The binder covered a surface made largely of β-strands on a PEP-CTERM protein-sorting domain-containing protein from Silvimonas, where an exposed strand edge ran between aromatic and aliphatic side chains.

Target sequence: MKVHQLVAGVTLALAATGALAKNTPAPLPPLPASSSHAYTLGVVQSPSAFFINNPVTSLSFSDTITFSVNPTSYAEQVYFNQLQLGSLQNIGSATLSLWDTTTNTFFGSVSLNEPVFTAAEIFFSGHNYLLTVDGTLAAGARSGYYGISGLLTPVPEPETWALLGLGMVSLVAARARARKRNGGRLEAAAA

Starting minibinder, 65 residues: DLLEKVIAFLESDDFKKEMKEEGFKDIKEKSGIFIVDLDPDSDYVTVYVQKGDKTFKFRMDKKEQ

Co-folded model of the target and the binder:
Amino acid sequence: MKVHQLVAGVTLALAATGALAKNTPAPLPPLPASSSHAYTLGVVQSPSAFFINNPVTSLSFSDTITFSVNPTSYAEQVYFNQLQLGSLQNIGSATLSLWDTTTNTFFGSVSLNEPVFTAAEIFFSGHNYLLTVDGTLAAGARSGYYGISGLLTPVPEPETWALLGLGMVSLVAARARARKRNGGRLEAAAA
Amino acid sequence: DLLEKVIAFLESDDFKKEMKEEGFKDIKEKSGIFIVDLDPDSDYVTVYVQKGDKTFKFRMDKKEQ
């Protein structure tokens, strides 16, 4: 059970109580107009799963998330969503963008709840990558969360990789097929 | 189904208790950055939790699920 659901319930009860008690409840402070948080993951080892769940308590926000990977990897089953969908006090809109800042390459943007990175983006070891999340809270919302999750999977090592000229074609094909079923399949289901 | 086991661990009361003991005074929410090392040759999963300027390290045995 999430604390935010409890806080929302308490807020409603306090408002009703204040009206009946003849005392004016203290007004809620205005939210900041904007915020910008910088998150640094460092070198993310692979294979791994990542779950990035960041809070928003400002009317607009522009966050950055920086990372590198080891070894060279691709991402699968990437999702960009909000944790409190269905609440009127959530994120109104958000955009996730990916950059390689070592090569100054822009890979594109997706909106909240759209499928993300289902084409395997290749993340090269030694490169610096940047995710940006830009958005706004829904009208009347005081807080929300955005989530970015997925699997980071190593690209097969040396003999296959030594054919990087041909691998450039394979990387493009892997990106095209990122909607593939099975990145991060777990083994325990049959028990 | 290792990923489902990891999610269940991250939502477990034991994990939440450990987070409180490590000084997360507002562990009431799933906020934070969780990096889960999925080394296939290991008997355990390592979970790194980054919150603010601090990073915490936890283990989950693969066989305990």

The binder's first strand paired with that edge, with backbone hydrogen bonds from G32, F34, V36 and the loop residue L38 to target N53, F51, A49 and P47, respectively. In the binder's first helix, L3 rested on target F51.

All structures and outcomes here were computed, and experiments might show different effects on binding. Each variant carried mutations in the parent, meaning the best binder design up to that point.

## Variant 1: I7R and L10I

Neither I7 nor L10, both in the binder's first helix, had steady contact with the target. With I7R and L10I, the design was predicted to bind far better and became the parent. Both new side chains lay against target F51, and R7 hydrogen-bonded to target S149. The binder shifted, bringing L2 onto target L151 and L3 onto target Y79 and G150, while P40 left target P47. Closer seating of the helix probably explained the gain, though neither mutation was tested alone.

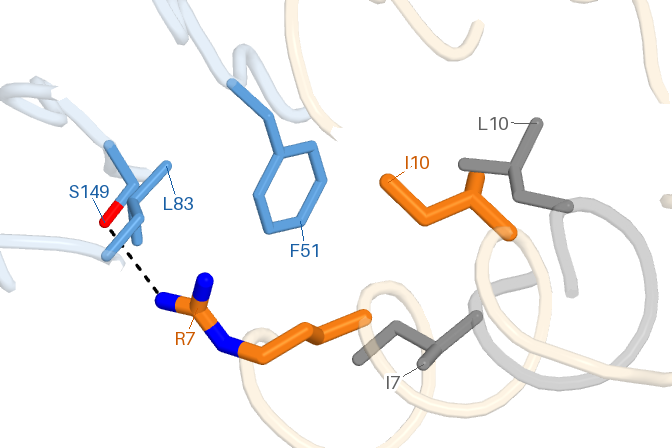
I7R and L10I, with old side chains gray, new ones orange, and target F51, L83 and S149 blue. Here and below, any dashes link polar atoms that lie close in one sampled model; the text follows the consensus of the predictions, so the two can differ.

## Variant 2: G32S and I33V

G32S and I33V altered the pairing strand, where G32 bonded to the backbone of target N53 and I33 nestled against target Y39, L41 and I52. The variant was far inferior by the score. It had no reliable placement on the target. Glycine permits backbone shapes that are difficult for serine, so G32S may have disturbed the pairing.

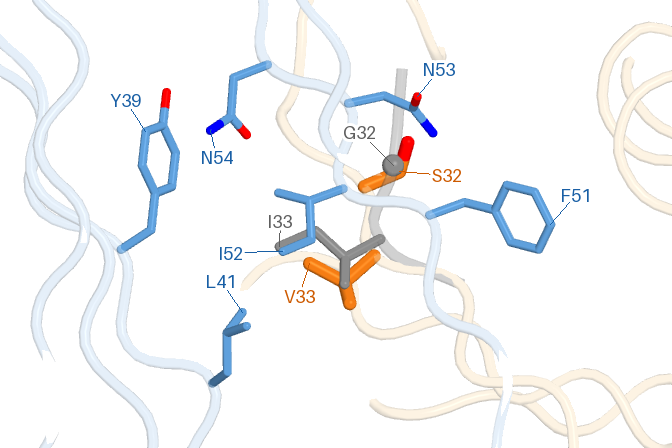
G32S and I33V near target Y39, L41, I52 and N53.

## Variant 3: L2I, E29N and I33V

Here I33V came with L2I, at the helix contact with target L151, and E29N, at a loop residue that grazed target Y145. The modelled interaction became much weaker. In a shifted pose, I2 and N29 had no steady contacts, V33 fell short of target Y39, and binder L3 left target Y79. Isoleucine branches close to the backbone and may have unseated the helix, although its effect was not isolated.

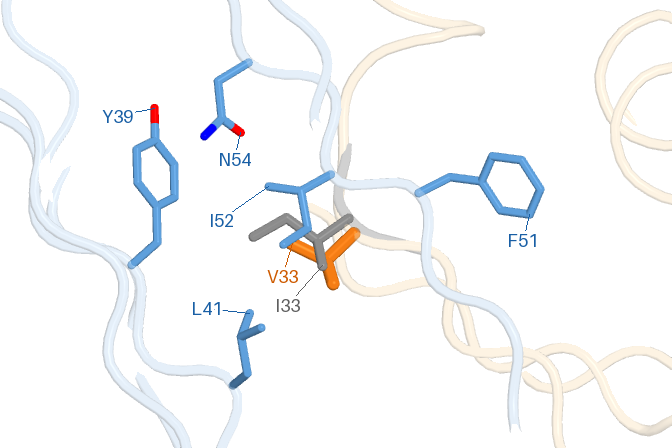
I33V beside target Y39, L41 and I52.

## Variant 4: V6A, E29N and D37K

V6A shortened a helix side chain lying on target A49 and F51. E29N and D37K changed residues that only brushed the target, the first at Y145 and the second at P47 and S48. This variant was predicted to bind worse. The binder moved and A6 kept only target F51, while N29 and K37 remained marginal. The charge reversal on the pairing strand may have been costly, but the contacts did not settle the cause.

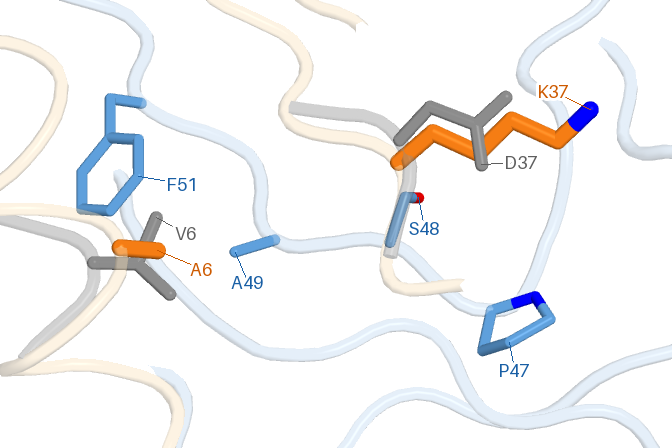
V6A and D37K with target P47, S48, A49 and F51.

## Variant 5: D37K and Q50Y

D37K, near target P47 and S48, was combined with Q50Y in the second strand, where glutamine had hydrogen-bonded to the backbone of target T40. By the score, the result was far inferior. Y50 traded that bond for packing against target L41, and the shifted helix lost contacts with target Y79, G150 and L151. D37K had now appeared in two losing variants, which cast suspicion on it without proving it responsible.

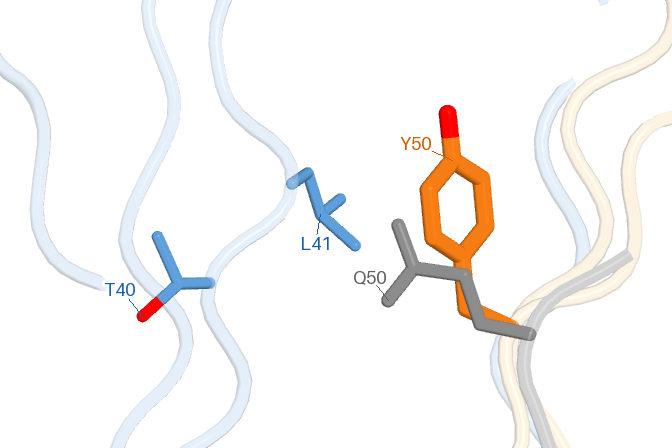
Q50Y beside target T40 and L41.

## Variant 6: E29Y, L38S and Q50W

L38S replaced a leucine that covered target P47, S48 and A49. It came with E29Y, near target Y145, and Q50W, at the hydrogen bond to target T40. Predicted binding was much worse, and no dependable pose emerged. Serine may have been too small and polar to secure the end of the strand, though either new aromatic ring could also have interfered.

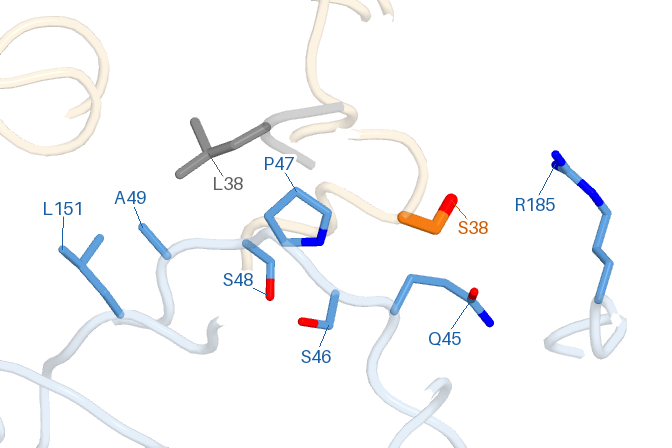
L38S overlaid on the parent's pose, with target P47, S48 and A49.

## Variant 7: R7K, F34Y and L38Q

Binder R7 and F34 both lay against target F51, with R7 also bonding to target S149, while L38 sat over target P47 to A49. R7K, F34Y and L38Q together made the modelled interaction far weaker. The binder could not be placed with confidence. Putting polar groups into nonpolar contacts was one plausible cause, and losing arginine's flat guanidinium group was another.

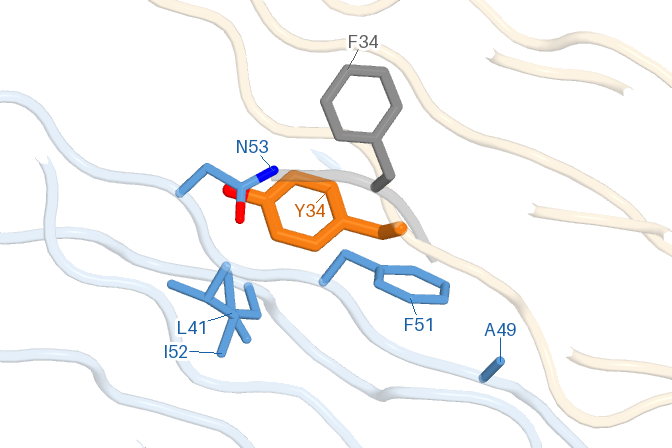
F34Y overlaid on the parent's pose, near target F51, I52 and N53.

## Variant 8: R7Y, E29M and I33L

R7Y changed the helix contact with target F51 and S149, E29M the light touch on target Y145, and I33L the packing against target Y39, L41 and I52. The combination was predicted to bind far worse. Its pose was too uncertain to reveal why, although tyrosine's rigid ring or leucine's different branching might have fitted poorly.

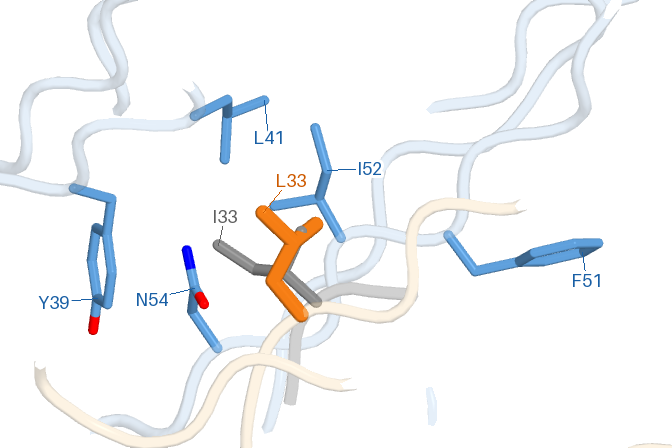
I33L overlaid on the parent's pose, among target Y39, L41 and I52.

## Variant 9: V6A, I33V and D61P

V6A trimmed the residue on target A49 and F51, and I33V the one on target Y39, L41 and I52. D61P changed a third-strand residue with no steady target contact. This variant was superior by the score and became the parent, retaining R7 and I10. The pose shifted, with A6 on target F51, V33 on target L41 and I52, and P61 still out of contact. These contacts did not explain the gain. Since V6A and I33V had each appeared in losing variants, their effects may have depended on the accompanying mutations.

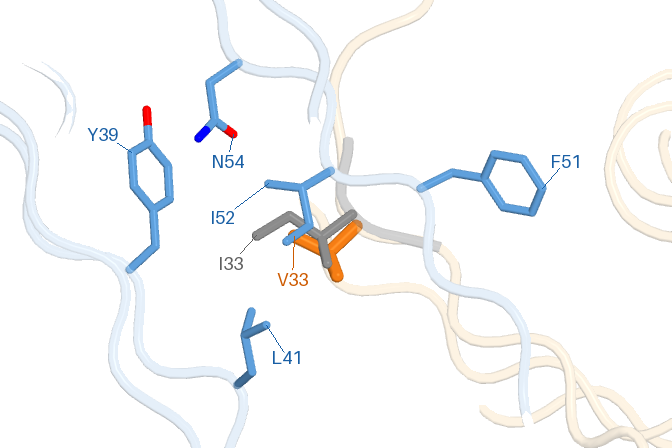
I33V with target Y39, L41, F51 and I52.

## Variant 10: D1P, L2F and K30R

In the new parent, D1 skimmed target Q77, L2 rested on target L151, and loop residue K30 just reached target N53. The modelled interaction grew much weaker with D1P, L2F and K30R. F2 kept target L151 and R30 gained a backbone hydrogen bond to target N53, but P1 made no steady contact and binder S31 left target P55. The added bond apparently could not offset changes in the loop or at the start of the helix.

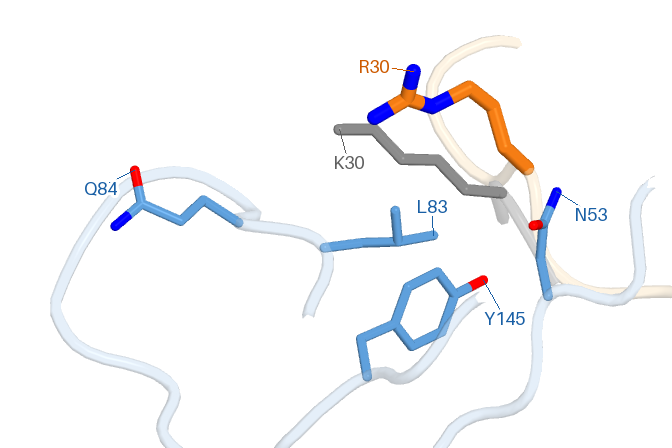
K30R near target N53, Q84 and Y145.

## Variant 11: D26V and G32S

D26V altered a loop residue without steady target contact, and G32S the glycine paired with target N53. The design was predicted to bind much worse and found no convincing pose. Both variants containing S32 had now behaved this way, suggesting that the strand needed glycine's flexibility or small size, though G32S was never tried alone.

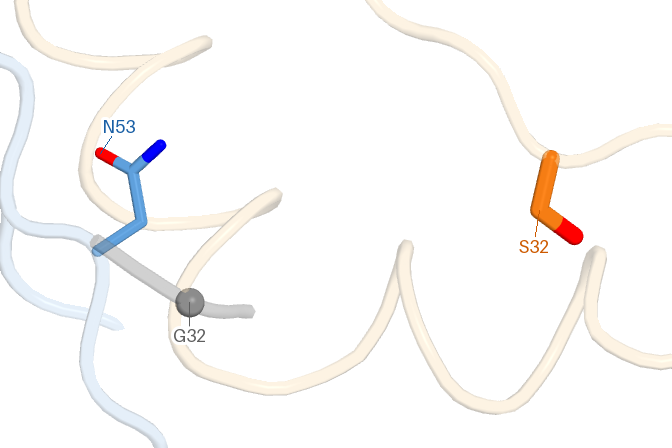
G32S overlaid on the parent's pose, beside target N53.

## Variant 12: K28P, E29N and S31G

K28P, E29N and S31G all fell in the loop before the pairing strand. K28 had no steady contact, E29 grazed target Y145, and S31 lay against target P55 and Y145. The modelled interaction was essentially unchanged, so the parent stayed. P28 and N29 made no lasting contacts, and G31 only brushed target N53 and Y145, implying that the serine's packing was dispensable.

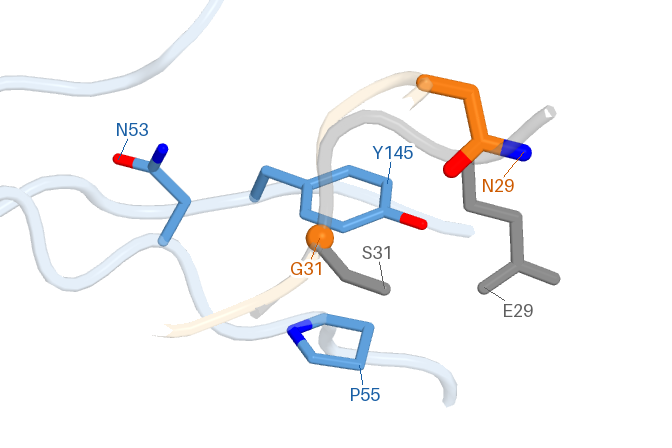
S31G and E29N with target N53, P55 and Y145.

## Variant 13: Y48T and Q50Y

In the second strand, Y48T replaced a residue with no steady target contact, and Q50Y one that bonded to the backbone of target T40 and leaned on target L41. The variant was about level by the score and was not kept. Y50 lay against target L41 and bonded to its backbone. This substitute hydrogen bond, absent in variant 5, may have helped make tyrosine acceptable here.

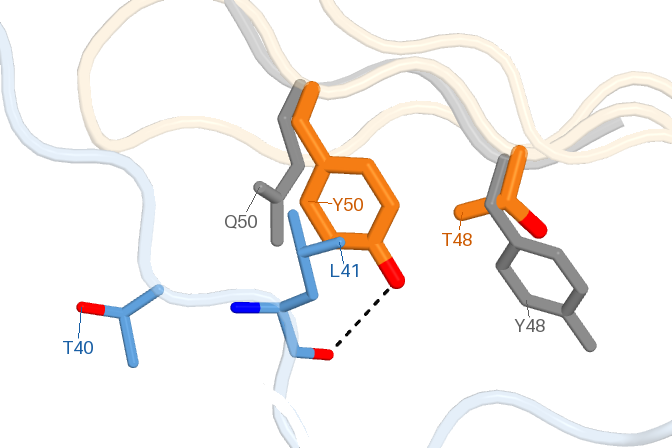
Q50Y and Y48T with target T40 and L41.

## Variant 14: K28P and S31G

K28P and S31G returned without E29N, changing the noncontacting lysine and the serine on target P55 and Y145. Predicted binding remained about the same, and the parent was retained. G31 lightly touched target N53 and Y145, while binder K30 gained a hydrogen bond to the backbone of target Q84. Comparison with variant 12 suggested that E29N mattered little in this setting.

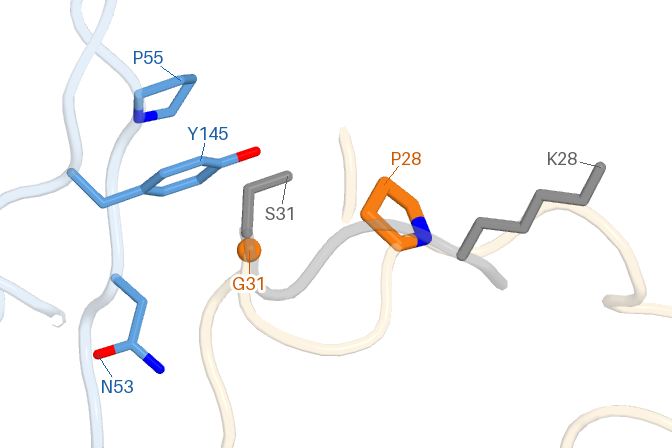
S31G and K28P with target N53, P55 and Y145.

## Variant 15: L2Y and L3K

L2Y and L3K replaced two helix leucines, the first on target L151 and the second among target F51, Y79, G150 and L151. The pair proved far inferior by the score. Y2 still met target L151, whereas K3 lost target Y79 and formed hydrogen bonds to target S149 and the backbone of target Q77. Those bonds probably failed to repay the cost of placing a charge in a nonpolar patch, though the tyrosine may have contributed.

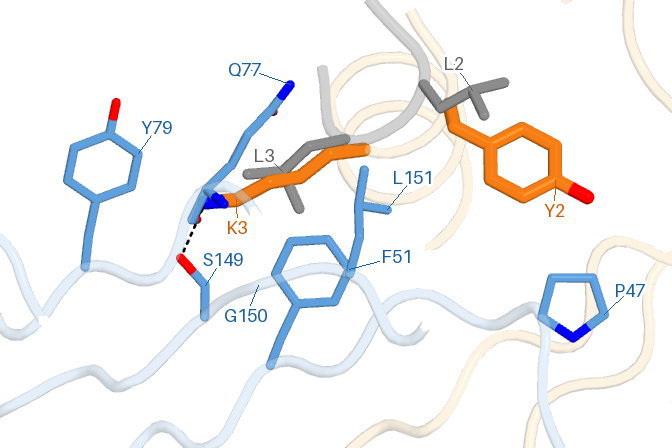
L3K and L2Y among target F51, Q77, Y79, S149 and L151.

## Variant 16: D1K, V33R and D39V

V33R changed the valine on target L41 and I52, while D1K and D39V removed aspartates that skimmed target Q77 and P47, respectively. The modelled interaction weakened greatly, leaving no trustworthy pose. A long, charged arginine seemed ill suited to that aliphatic site, although the overall rise in positive charge could also have mattered.

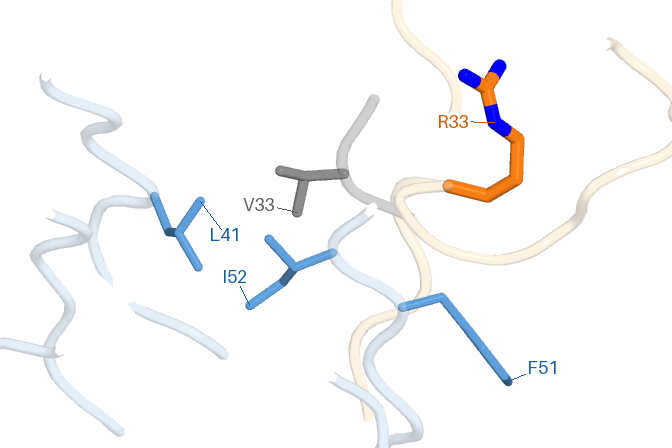
V33R overlaid on the parent's pose, with target L41, F51 and I52.

## Variant 17: D1S and I10L

D1S changed the residue grazing target Q77, and I10L restored the original leucine where isoleucine had touched target F51. The variant was predicted to bind about as well as the parent, which stayed. Both new residues kept those contacts, although binder S31 lost its packing on target P55 and binder F34 its packing on target F51. The tolerance for leucine hinted that I7R had mattered more in variant 1.

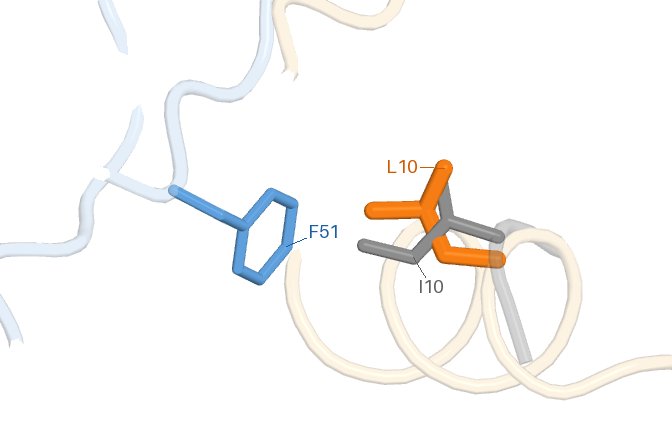
I10L beside target F51.

## The final design and its interface

The best design was variant 9, which carried V6A, I7R, L10I, I33V and D61P. It was predicted to bind far better than the start, with a confidently modelled interface.

Final sequence: DLLEKARAFIESDDFKKEMKEEGFKDIKEKSGVFIVDLDPDSDYVTVYVQKGDKTFKFRMPKKEQ

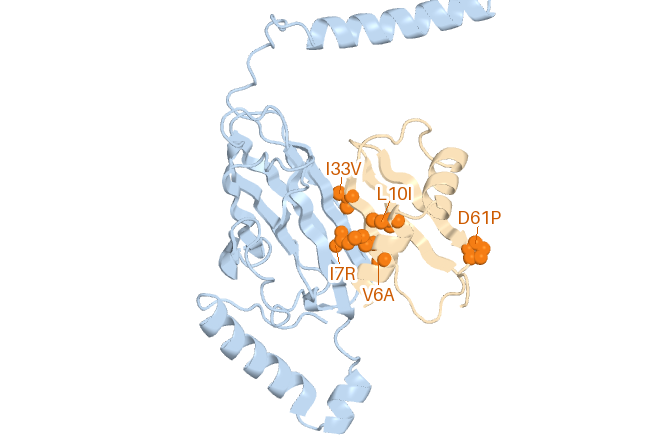
The final complex, with the target pale blue, the binder pale orange, and side chains that differ from the start as orange spheres.

The predictions favored a binder that paired with the target's strand edge through the backbone of G32, F34, V36 and L38, then covered the neighboring nonpolar surface. Along that strand they favored glycine at 32, valine or isoleucine at 33 against target L41 and I52, and leucine at 38 over target P47 to A49, with the unvaried I35 on target V44 and F50. Target F51 was central, surrounded by binder L3, A6, R7, I10 and F34. The preferred helix had leucines at 2 and 3, a small nonpolar residue at 6, arginine at 7, and isoleucine or leucine at 10. Binder position 50 appeared to suit a side chain able both to lie on target L41 and to bond to nearby backbone.

Binder loop positions 28, 29 and 31 tolerated some change. The predictions disfavored combinations that put a charge at 3 or 33, lysine at 37, serine at 32 or a polar residue at 38, or that replaced L2 or R7.